The target is dTDP-4-dehydrorhamnose 3,5-epimerase, a bacterial enzyme, and the binder is a 63-residue miniprotein.

Target: MFLITCKKYNDKRGYFIESYNREEFASIDVNNIFVQDNLSFSLKAGTIRGLHFQKGSFEQSKLLKVISGSILDIFVDIRQDSPNFGKHFSYNLNSESGSLLIPRGFAHGFCSLEDNTLISYKVDNFYNKESESGIIWSDPDLNIKWPEFGNYEISEKDKELLSLKELIK

Starting binder, the first parent sequence: SLLSLKKVIIRLKNGMALIFMQGINLPEEIKKFPEKDREKIIKKLEEALKKGEKYVVVDVESN

Backbone model:
Amino acid sequence: MFLITCKKYNDKRGYFIESYNREEFASIDVNNIFVQDNLSFSLKAGTIRGLHFQKGSFEQSKLLKVISGSILDIFVDIRQDSPNFGKHFSYNLNSESGSLLIPRGFAHGFCSLEDNTLISYKVDNFYNKESESGIIWSDPDLNIKWPEFGNYEISEKDKELLSLKELIK
Amino acid sequence: SLLSLKKVIIRLKNGMALIFMQGINLPEEIKKFPEKDREKIIKKLEEALKKGEKYVVVDVESN
Repeated sequence: MFLITCKKYNDKRGYFIESYNREEFASIDVNNIFVQDNLSFSLKAGTIRGLHFQKGSFEQSKLLKVISGSILDIFVDIRQDSPNFGKHFSYNLNSESGSLLIPRGFAHGFCSLEDNTLISYKVDNFYNKESESGIIWSDPDLNIKWPEFGNYEISEKDKELLSLKELIK
Repeated sequence: SLLSLKKVIIRLKNGMALIFMQGINLPEEIKKFPEKDREKIIKKLEEALKKGEKYVVVDVESN
């Protein structure tokens, strides 16, 4: 798991940043071949997306940057032989944060902390419907401490995901 | 000076690696760490600068 901070060049017009440069990222052993770029826009604070992954040969690494707004990012180790299998990790990210590299073998989700939160992420494998899977956001064993909002915005698909225990049975 | 370093990698106890590319304001980033970790980071950076190294890896106790 890498959080990669690149130089931001500021002037009175705003800023410029090379948010991804293949040669620069290769110099830190980030050699992923990113094949698809995604945008995610969340209207309301308290939008939860995830926890998602793709199985088998369709596993994905994700290089995530918050463009505007902020999130609590969640990732769960689901690598079979990992000493951290079933453990979750959280990180607060905003537009001033570096880019988060989430490796293959992790389920990924986030909760928006502000209205109008925009994120971008690159993936190193294409979307594949048959391989897509996920862990329910409210998994009682993970016991993720989501930020307090009165109501969460969650898709019907994400509400119907299985617990990790159910997935590995 | 610290600006001459090409990259600095700070590895957290939880397995997260914070990677700072060249030109980052390292003093400001280091202030965000607990004091015990800051001293270790500074010592490693100073040692690297004395040796003329451009690449630094530091392991810290924090998550």

Every structure and every outcome described here was computed, not measured, so nothing below shows that any of these proteins really binds.

The first design was M16I/I19L/M21F, three replacements along the binder's second strand. Met16 packed on the target's Met1, Phe2, Phe75, Tyr91 and Leu100. Ile19 packed on Phe2, Ile4 and Ile28, and Met21 on Cys6, Glu24 and Ile28. Predicted affinity was lower, so the parent sequence stayed as it was. Ile16 no longer reached Phe2 or Leu100, Leu19 lost Ile4, and Phe21 lost its backbone pairing with Thr5. Reshaping three neighboring side chains probably cost some fit, but the edits can't be separated.

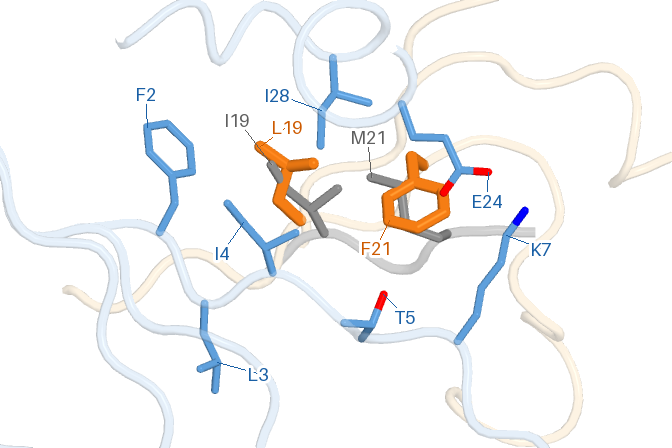
M21F and I19L beside target residues Phe2, Ile4, Thr5, Glu24 and Ile28, with the old side chains gray, the new ones orange and the target's residues blue. Dashes in these pictures mark polar contacts in a single prediction; a bond that most other predictions lack is treated as absent in the text.

Next came M21L/Q22R. Met21 had the contacts just described, and its neighbor Gln22 only grazed the target's Lys7. The predictions put affinity lower than the parent's, and neither edit was kept. Arg22 did form a salt bridge with the target's Glu24, as opposite charges should. Leu21 kept its backbone pairing with Thr5 and touched Ile4 and Ile28, but not Cys6 or Glu24. The new salt bridge apparently didn't make up for that.

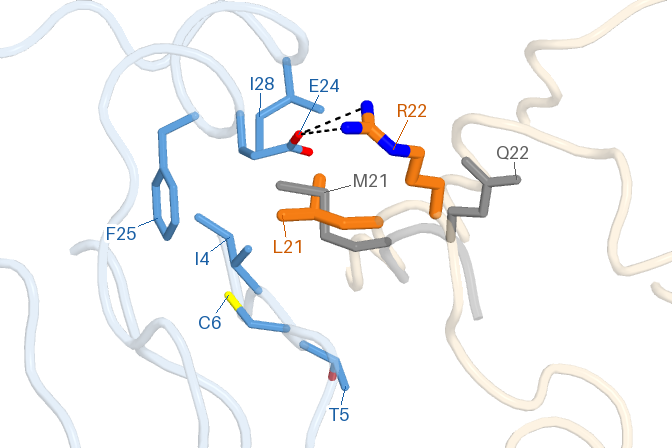
M21L and Q22R beside target residues Ile4, Thr5, Cys6, Glu24 and Ile28.

S4N/I19V/G23P mixed three regions. Ser4 had no steady contact with the target, Ile19 sat in its greasy patch, and the backbone of Gly23, in the loop after the strand, hydrogen-bonded to the target's Lys7. This design also had lower predicted affinity and was dropped. Val19 kept every contact of Ile19. Pro23 touched nothing, and the nearby Ile24 lost Thr5 and Cys6. Proline's stiffness may have disturbed the loop, though that is an inference from a triple change.

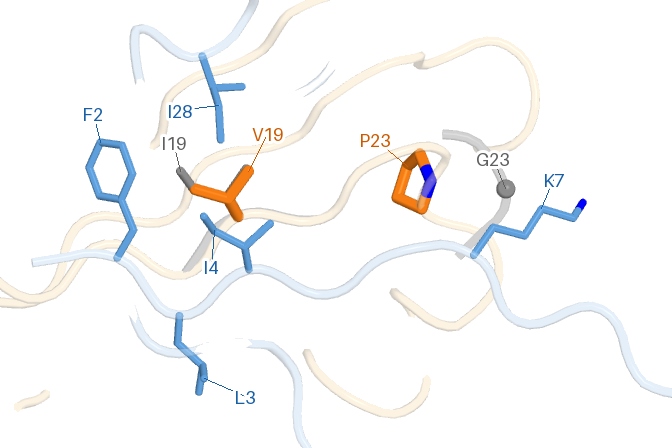
I19V and G23P beside target residues Phe2, Ile4, Lys7 and Ile28.

M21E/Q22Y returned to the end of the strand, replacing the methionine that packed on Cys6, Glu24 and Ile28 and the glutamine next to it. Predicted affinity was much lower, and the parent sequence was unchanged. The model no longer placed the binder with any confidence, so there are no new contacts to read. A likely contributor is charge, since Glu21 would put a negative group near the target's Glu24.

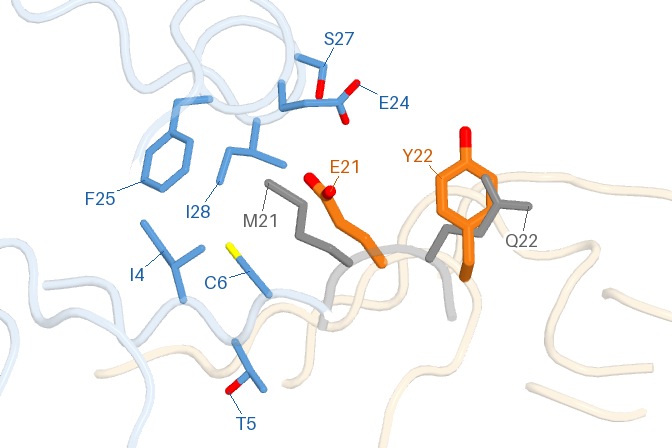
M21E and Q22Y, laid onto the earlier design's pose, near target residues Thr5, Cys6, Glu24 and Ile28.

In K7Q/L18V/G23W, the first replacement removed a lysine whose side chain hydrogen-bonded to the backbone of the target's Ser27 and packed on Ile28. Leu18 packed on Leu3, and Gly23 made its backbone bond to Lys7. Predicted affinity came out lower, and the parent was retained. The binder had moved to a different pose: Gln7 bonded to Tyr91, Val18 met Phe2 and Ile28, and Trp23 packed on Phe75 and Phe89. A large aromatic in place of glycine may have favored the shift.

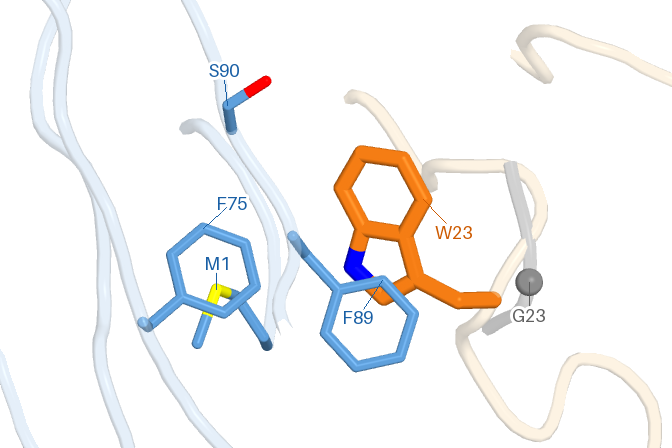
G23W near target residues Met1, Phe75 and Phe89, with the old binder laid onto the new pose.

G15S/A17N/L18W enlarged three side chains in a row. Gly15 hardly met the target's Met1, Ala17 paired backbone to backbone with Met1 and Leu3 while packing on Phe2, and Leu18 covered Leu3. The computed result was a much lower affinity, and nothing carried forward. No reliable placement of the binder survived. Added bulk along a closely paired strand is a plausible cause, but the three edits can't be told apart.

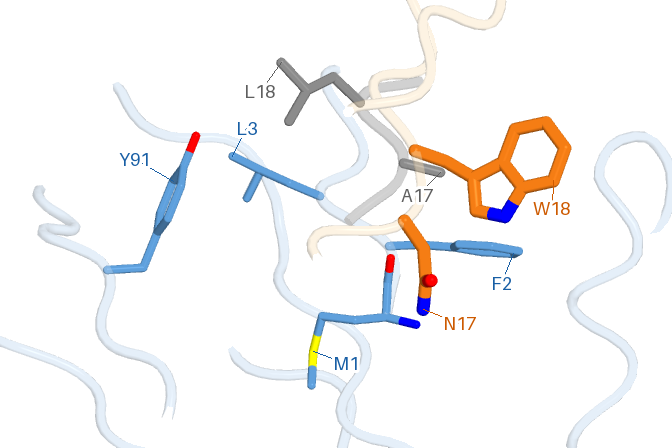
A17N and L18W, laid onto the earlier design's pose, near target residues Met1, Phe2, Leu3 and Tyr91.

K7N/M21N put asparagine at two contact positions: Lys7, with its bond to Ser27 and packing on Ile28, and Met21, with its packing on Cys6, Glu24 and Ile28. Predicted affinity dropped a great deal, and the parent sequence held. Again the model gave no trustworthy pose. Asparagine is much shorter than lysine, so Asn7 may not have reached what Lys7 did, but the pair doesn't show which replacement mattered.

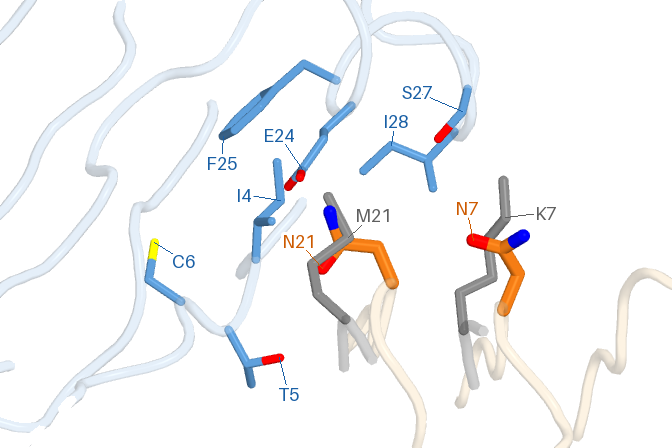
K7N and M21N near target residues Thr5, Cys6, Glu24, Ser27 and Ile28.

K7Y/I19V worked on the same Ser27 and Ile28 edge, together with the strand position facing Phe2, Ile4 and Ile28. Here predicted affinity was higher, and both replacements entered the parent sequence. The listed contacts were the same as before: Tyr7 still bonded to the backbone of Ser27 and packed on Ile28, and Val19 matched Ile19. Tyrosine's aromatic ring may simply pack better on Ile28 while its hydroxyl keeps a polar partner.

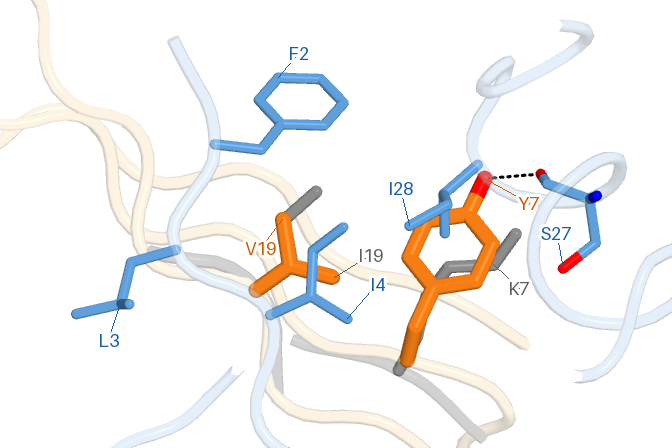
K7Y and I19V beside target residues Phe2, Ile4, Ser27 and Ile28.

A17G/I24E trimmed Ala17, which packed on Phe2, and put a charge in place of Ile24, which packed on the target's Thr5 and Cys6. Predicted affinity was essentially unchanged, so the parent stayed put. Gly17 kept the backbone pairing with Met1 and Leu3 but lost Phe2. Glu24 held Thr5 and Cys6, added Lys7 and Lys8, and formed a salt bridge with Lys7. The gain in charge pairing was perhaps offset by losses elsewhere, including Gly23's backbone bond.

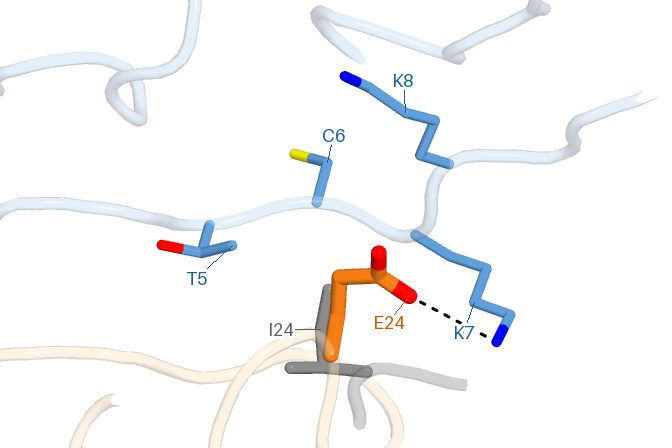
I24E beside target residues Thr5, Cys6, Lys7 and Lys8.

A17G/I24E/N25R repeated those two replacements and added a third at Asn25, a loop residue with no steady contact in the parent. Predicted affinity was higher, and all three were carried forward. Gly17 and Glu24 behaved as before, Arg25 packed on Thr5, and Ile9 gained Ile28. Compared with the previous design, N25R made the difference. The contacts don't fully explain why, because Asn25 had also touched Thr5 there.

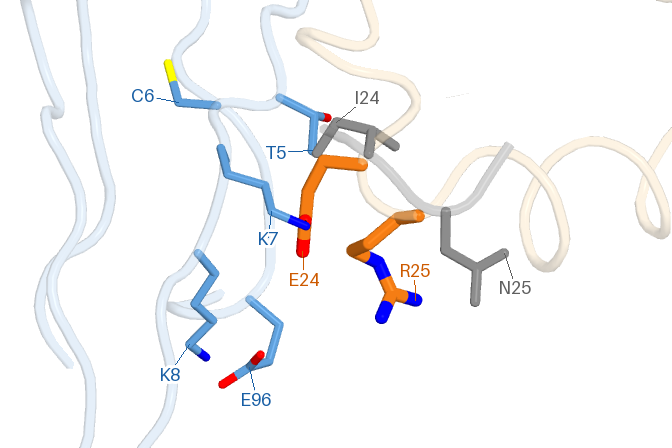
I24E and N25R near target residues Thr5, Cys6, Lys7, Lys8 and Glu96.

G15W/V19W placed two tryptophans on the strand, one at Gly15, which barely met Met1, and one at Val19, which packed on Phe2, Ile4 and Ile28 and paired with Leu3 and Thr5. Much lower predicted affinity followed, and the parent was left alone. The binder's position could no longer be modelled confidently. Tryptophan is far larger than either original residue, so crowding is the likely explanation.

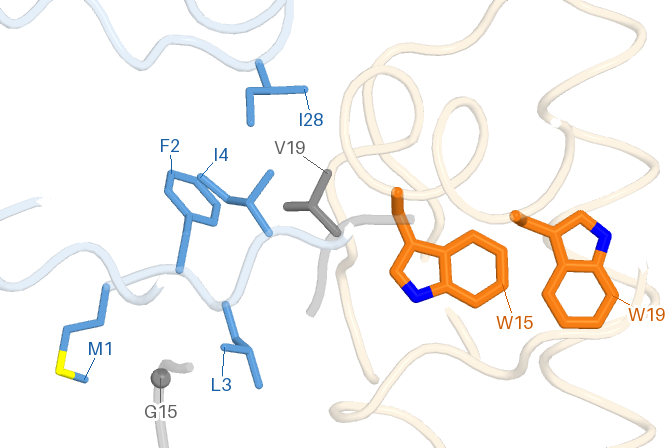
G15W and V19W, laid onto the earlier design's pose, near target residues Met1, Phe2, Ile4 and Ile28.

M16Q/E24D made one greasy residue polar and one acid shorter. Met16 packed on Met1, Phe2, Phe75 and Tyr91, while Glu24 held its salt bridge with the target's Lys7. Predicted affinity was far lower, and both were discarded. Gln16 bonded to Tyr91 but lost Phe2 and Phe75, and Asp24 only skimmed Lys8. Asp24 carries the same charge on a shorter side chain, which may be why the salt bridge went.

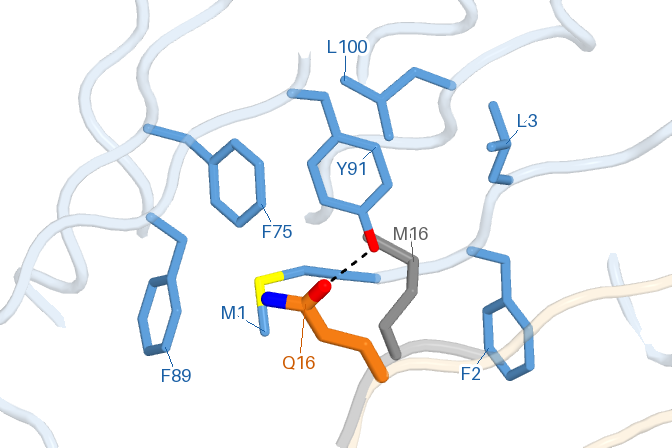
M16Q beside target residues Met1, Phe2, Phe75 and Tyr91.

G17S/V19I was a gentle-looking pair. Gly17 paired with Met1 and Leu3 through its backbone, and Val19 sat against Phe2, Ile4 and Ile28. Even so, affinity was predicted to be much lower, and the parent sequence didn't change. No dependable pose emerged. Isoleucine had occupied position 19 in the starting binder, and alanine, close to serine in size, had occupied 17, so the contacts offer no clear reason.

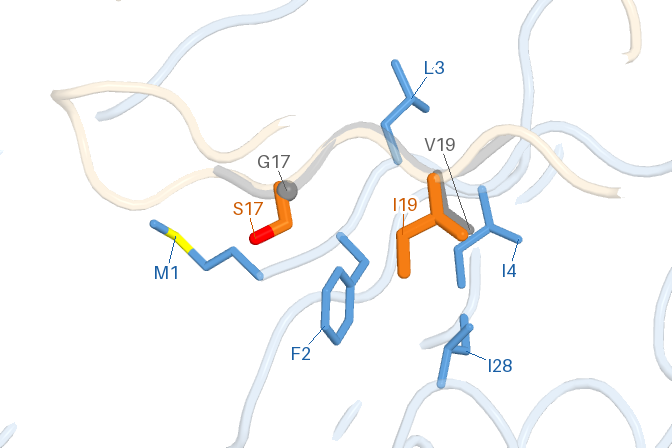
G17S and V19I, laid onto the earlier design's pose, near target residues Met1, Phe2, Leu3 and Ile4.

G17M/F20T changed the same glycine, along with Phe20, which barely met the target's Thr5. The predicted loss of affinity was large, and neither replacement was adopted. The interface was not confidently modelled. Methionine is much bulkier than glycine, so it may have interfered where the strand pairs with Met1 and Leu3, though F20T can't be excluded.

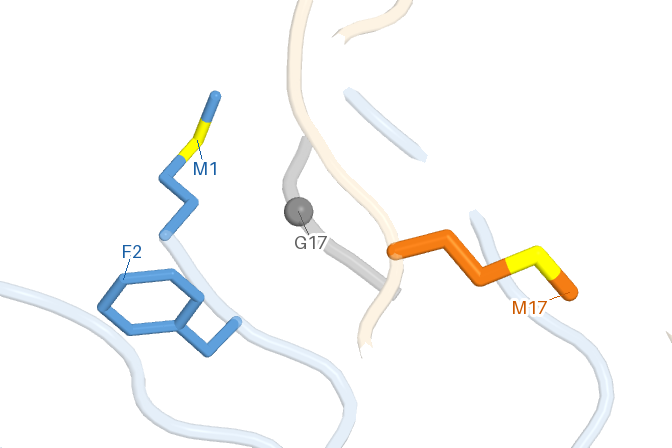
G17M, laid onto the earlier design's pose, near target residues Met1 and Phe2.

L18I/E24R touched Leu18, which packed on Leu3, and reversed the charge at Glu24, the partner of the target's Lys7. Predicted affinity fell sharply, leaving the parent in place. Ile18 made only weak contacts. Arg24 found a salt bridge with the target's Glu24 and still lay against Lys7, but Thr5, Cys6 and Lys8 were lost. A positive side chain beside the target's lysines is a poor charge match, which probably contributed.

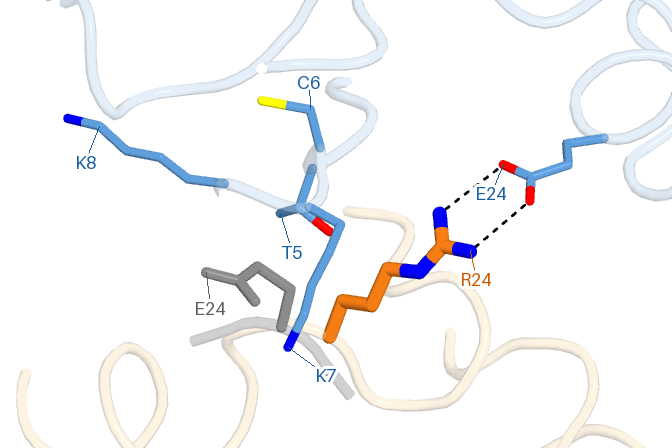
E24R near target residues Thr5, Cys6, Lys7, Lys8 and Glu24.

Y7K/V19I/M21Q restored two starting residues and tried glutamine at Met21, which packed on Thr5, Cys6 and Ile28. Tyr7 had been bonding to Ser27's backbone, and Val19 packing on Phe2, Ile4 and Ile28. This design, too, had much lower predicted affinity and was set aside. With no confident pose to inspect, the cause is open. M21Q was the only residue choice new to the binder, but the surrounding sequence had also changed.

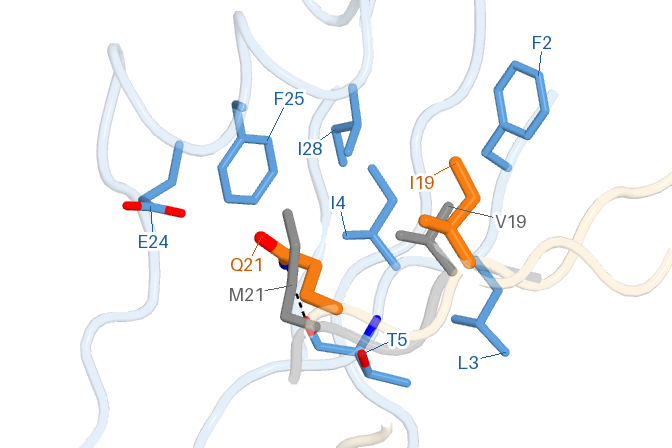
V19I and M21Q near target residues Phe2, Ile4, Thr5, Glu24 and Ile28.

N14F/L18V/M21F favored hydrophobic side chains. Asn14 packed on the target's Phe89, Leu18 on Leu3, and Met21 on Thr5, Cys6 and Ile28. Predicted affinity was again much lower, and the parent stood. Phe14 kept Phe89, and Phe21 kept its backbone pairing while touching Ile4, Cys6, Glu24 and Ile28. Val18, however, hardly met Leu3. Valine's smaller size may explain that weak spot, but not necessarily the whole drop.

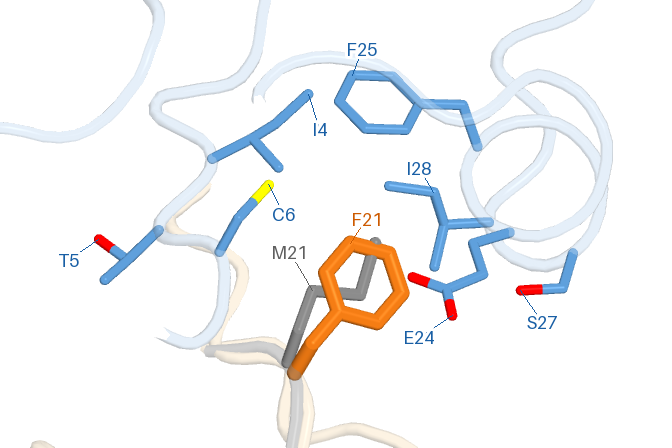
M21F beside target residues Ile4, Thr5, Cys6, Glu24 and Ile28.

L18Y/Q22N altered Leu18, still packed on Leu3, and Gln22, which lightly touched the target's Lys7 and Tyr9. Affinity was predicted to be far lower, so both were rejected. Yet Tyr18 packed on Leu3 and Tyr91, and Asn22 packed on Lys7. Met21 and Glu24 each lost Thr5, but the contact changes as a whole don't account for so large a drop.

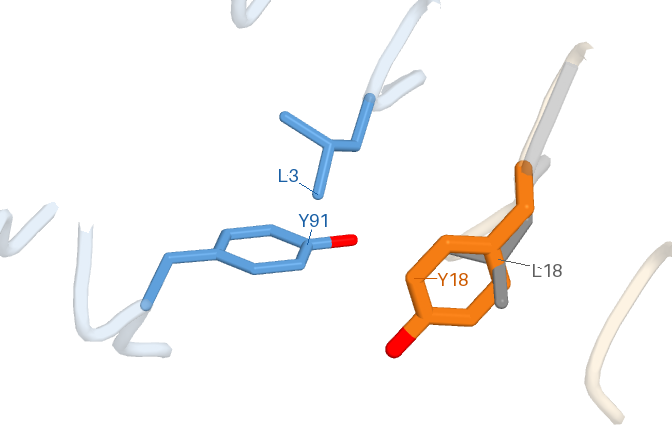
L18Y near target residues Leu3 and Tyr91.

M21N/K40Y paired the contact position Met21, which packed on Thr5, Cys6 and Ile28, with Lys40, a helix residue away from the target. Predicted affinity was higher, and both replacements joined the parent sequence. Asn21 kept its backbone pairing with Thr5, packed on Cys6 and Lys7, and used its side chain to bond to Lys7's backbone. Lys6 and Tyr7 now engaged the target's Glu24, and Tyr55 packed on Ser27. Asparagine's polarity suits that new bond. Tyr40 made no contact, so its share is unknown.

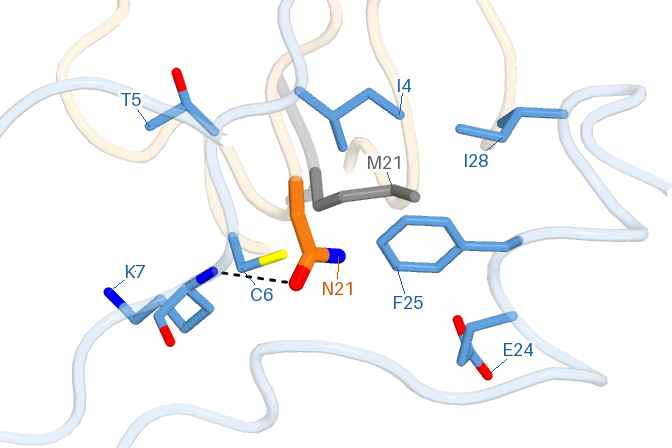
M21N beside target residues Thr5, Cys6, Lys7, Glu24 and Ile28.

That left K7Y/A17G/I19V/M21N/I24E/N25R/K40Y as the best design overall, with predicted affinity far higher than the starting binder's.

Final binder: SLLSLKYVIIRLKNGMGLVFNQGERLPEEIKKFPEKDREYIIKKLEEALKKGEKYVVVDVESN

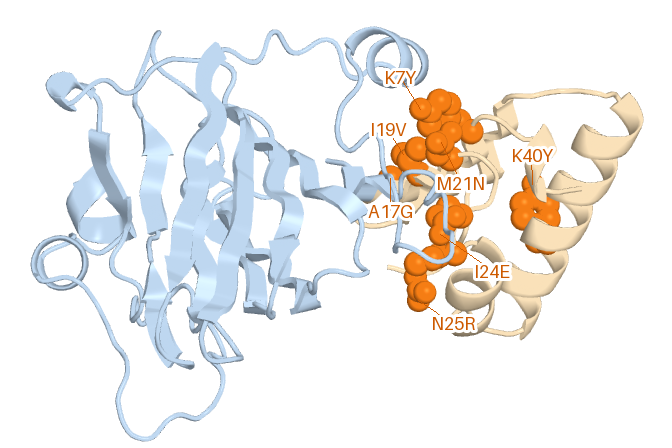
The whole final complex, with the target pale blue, the binder pale orange and the side chains that differ from the start shown as orange spheres.

For this target, the predictions favor a binder strand that pairs with the target's Met1, Leu3 and Thr5. Position 17 should stay small: alanine and glycine both kept the pairing, while designs with asparagine, serine or methionine there fared much worse, always alongside other edits. Keep Met16 and Leu18 as hydrophobic cover, and a medium-sized valine or isoleucine at 19, not tryptophan. Every design that changed 16 or 18 lost predicted affinity, though never through that edit alone.

Position 21 is subtler. Asparagine did well once Tyr7 and the new loop were in place, but not earlier beside Asn7. Leucine, phenylalanine, glutamate and glutamine all appeared in weaker designs. Tyrosine suits position 7, against Ile28 and close to Ser27 and Glu24.

In the loop, leave Gly23 alone, since proline and tryptophan both came with losses. Use glutamate at 24 to meet the target's Lys7 and Lys8; shorter aspartate and positively charged arginine went with large drops. Arginine at 25 has the cleanest support, as it alone separated two otherwise identical designs. Above all, avoid bulk along the paired strand and charges that match their neighbors on the target.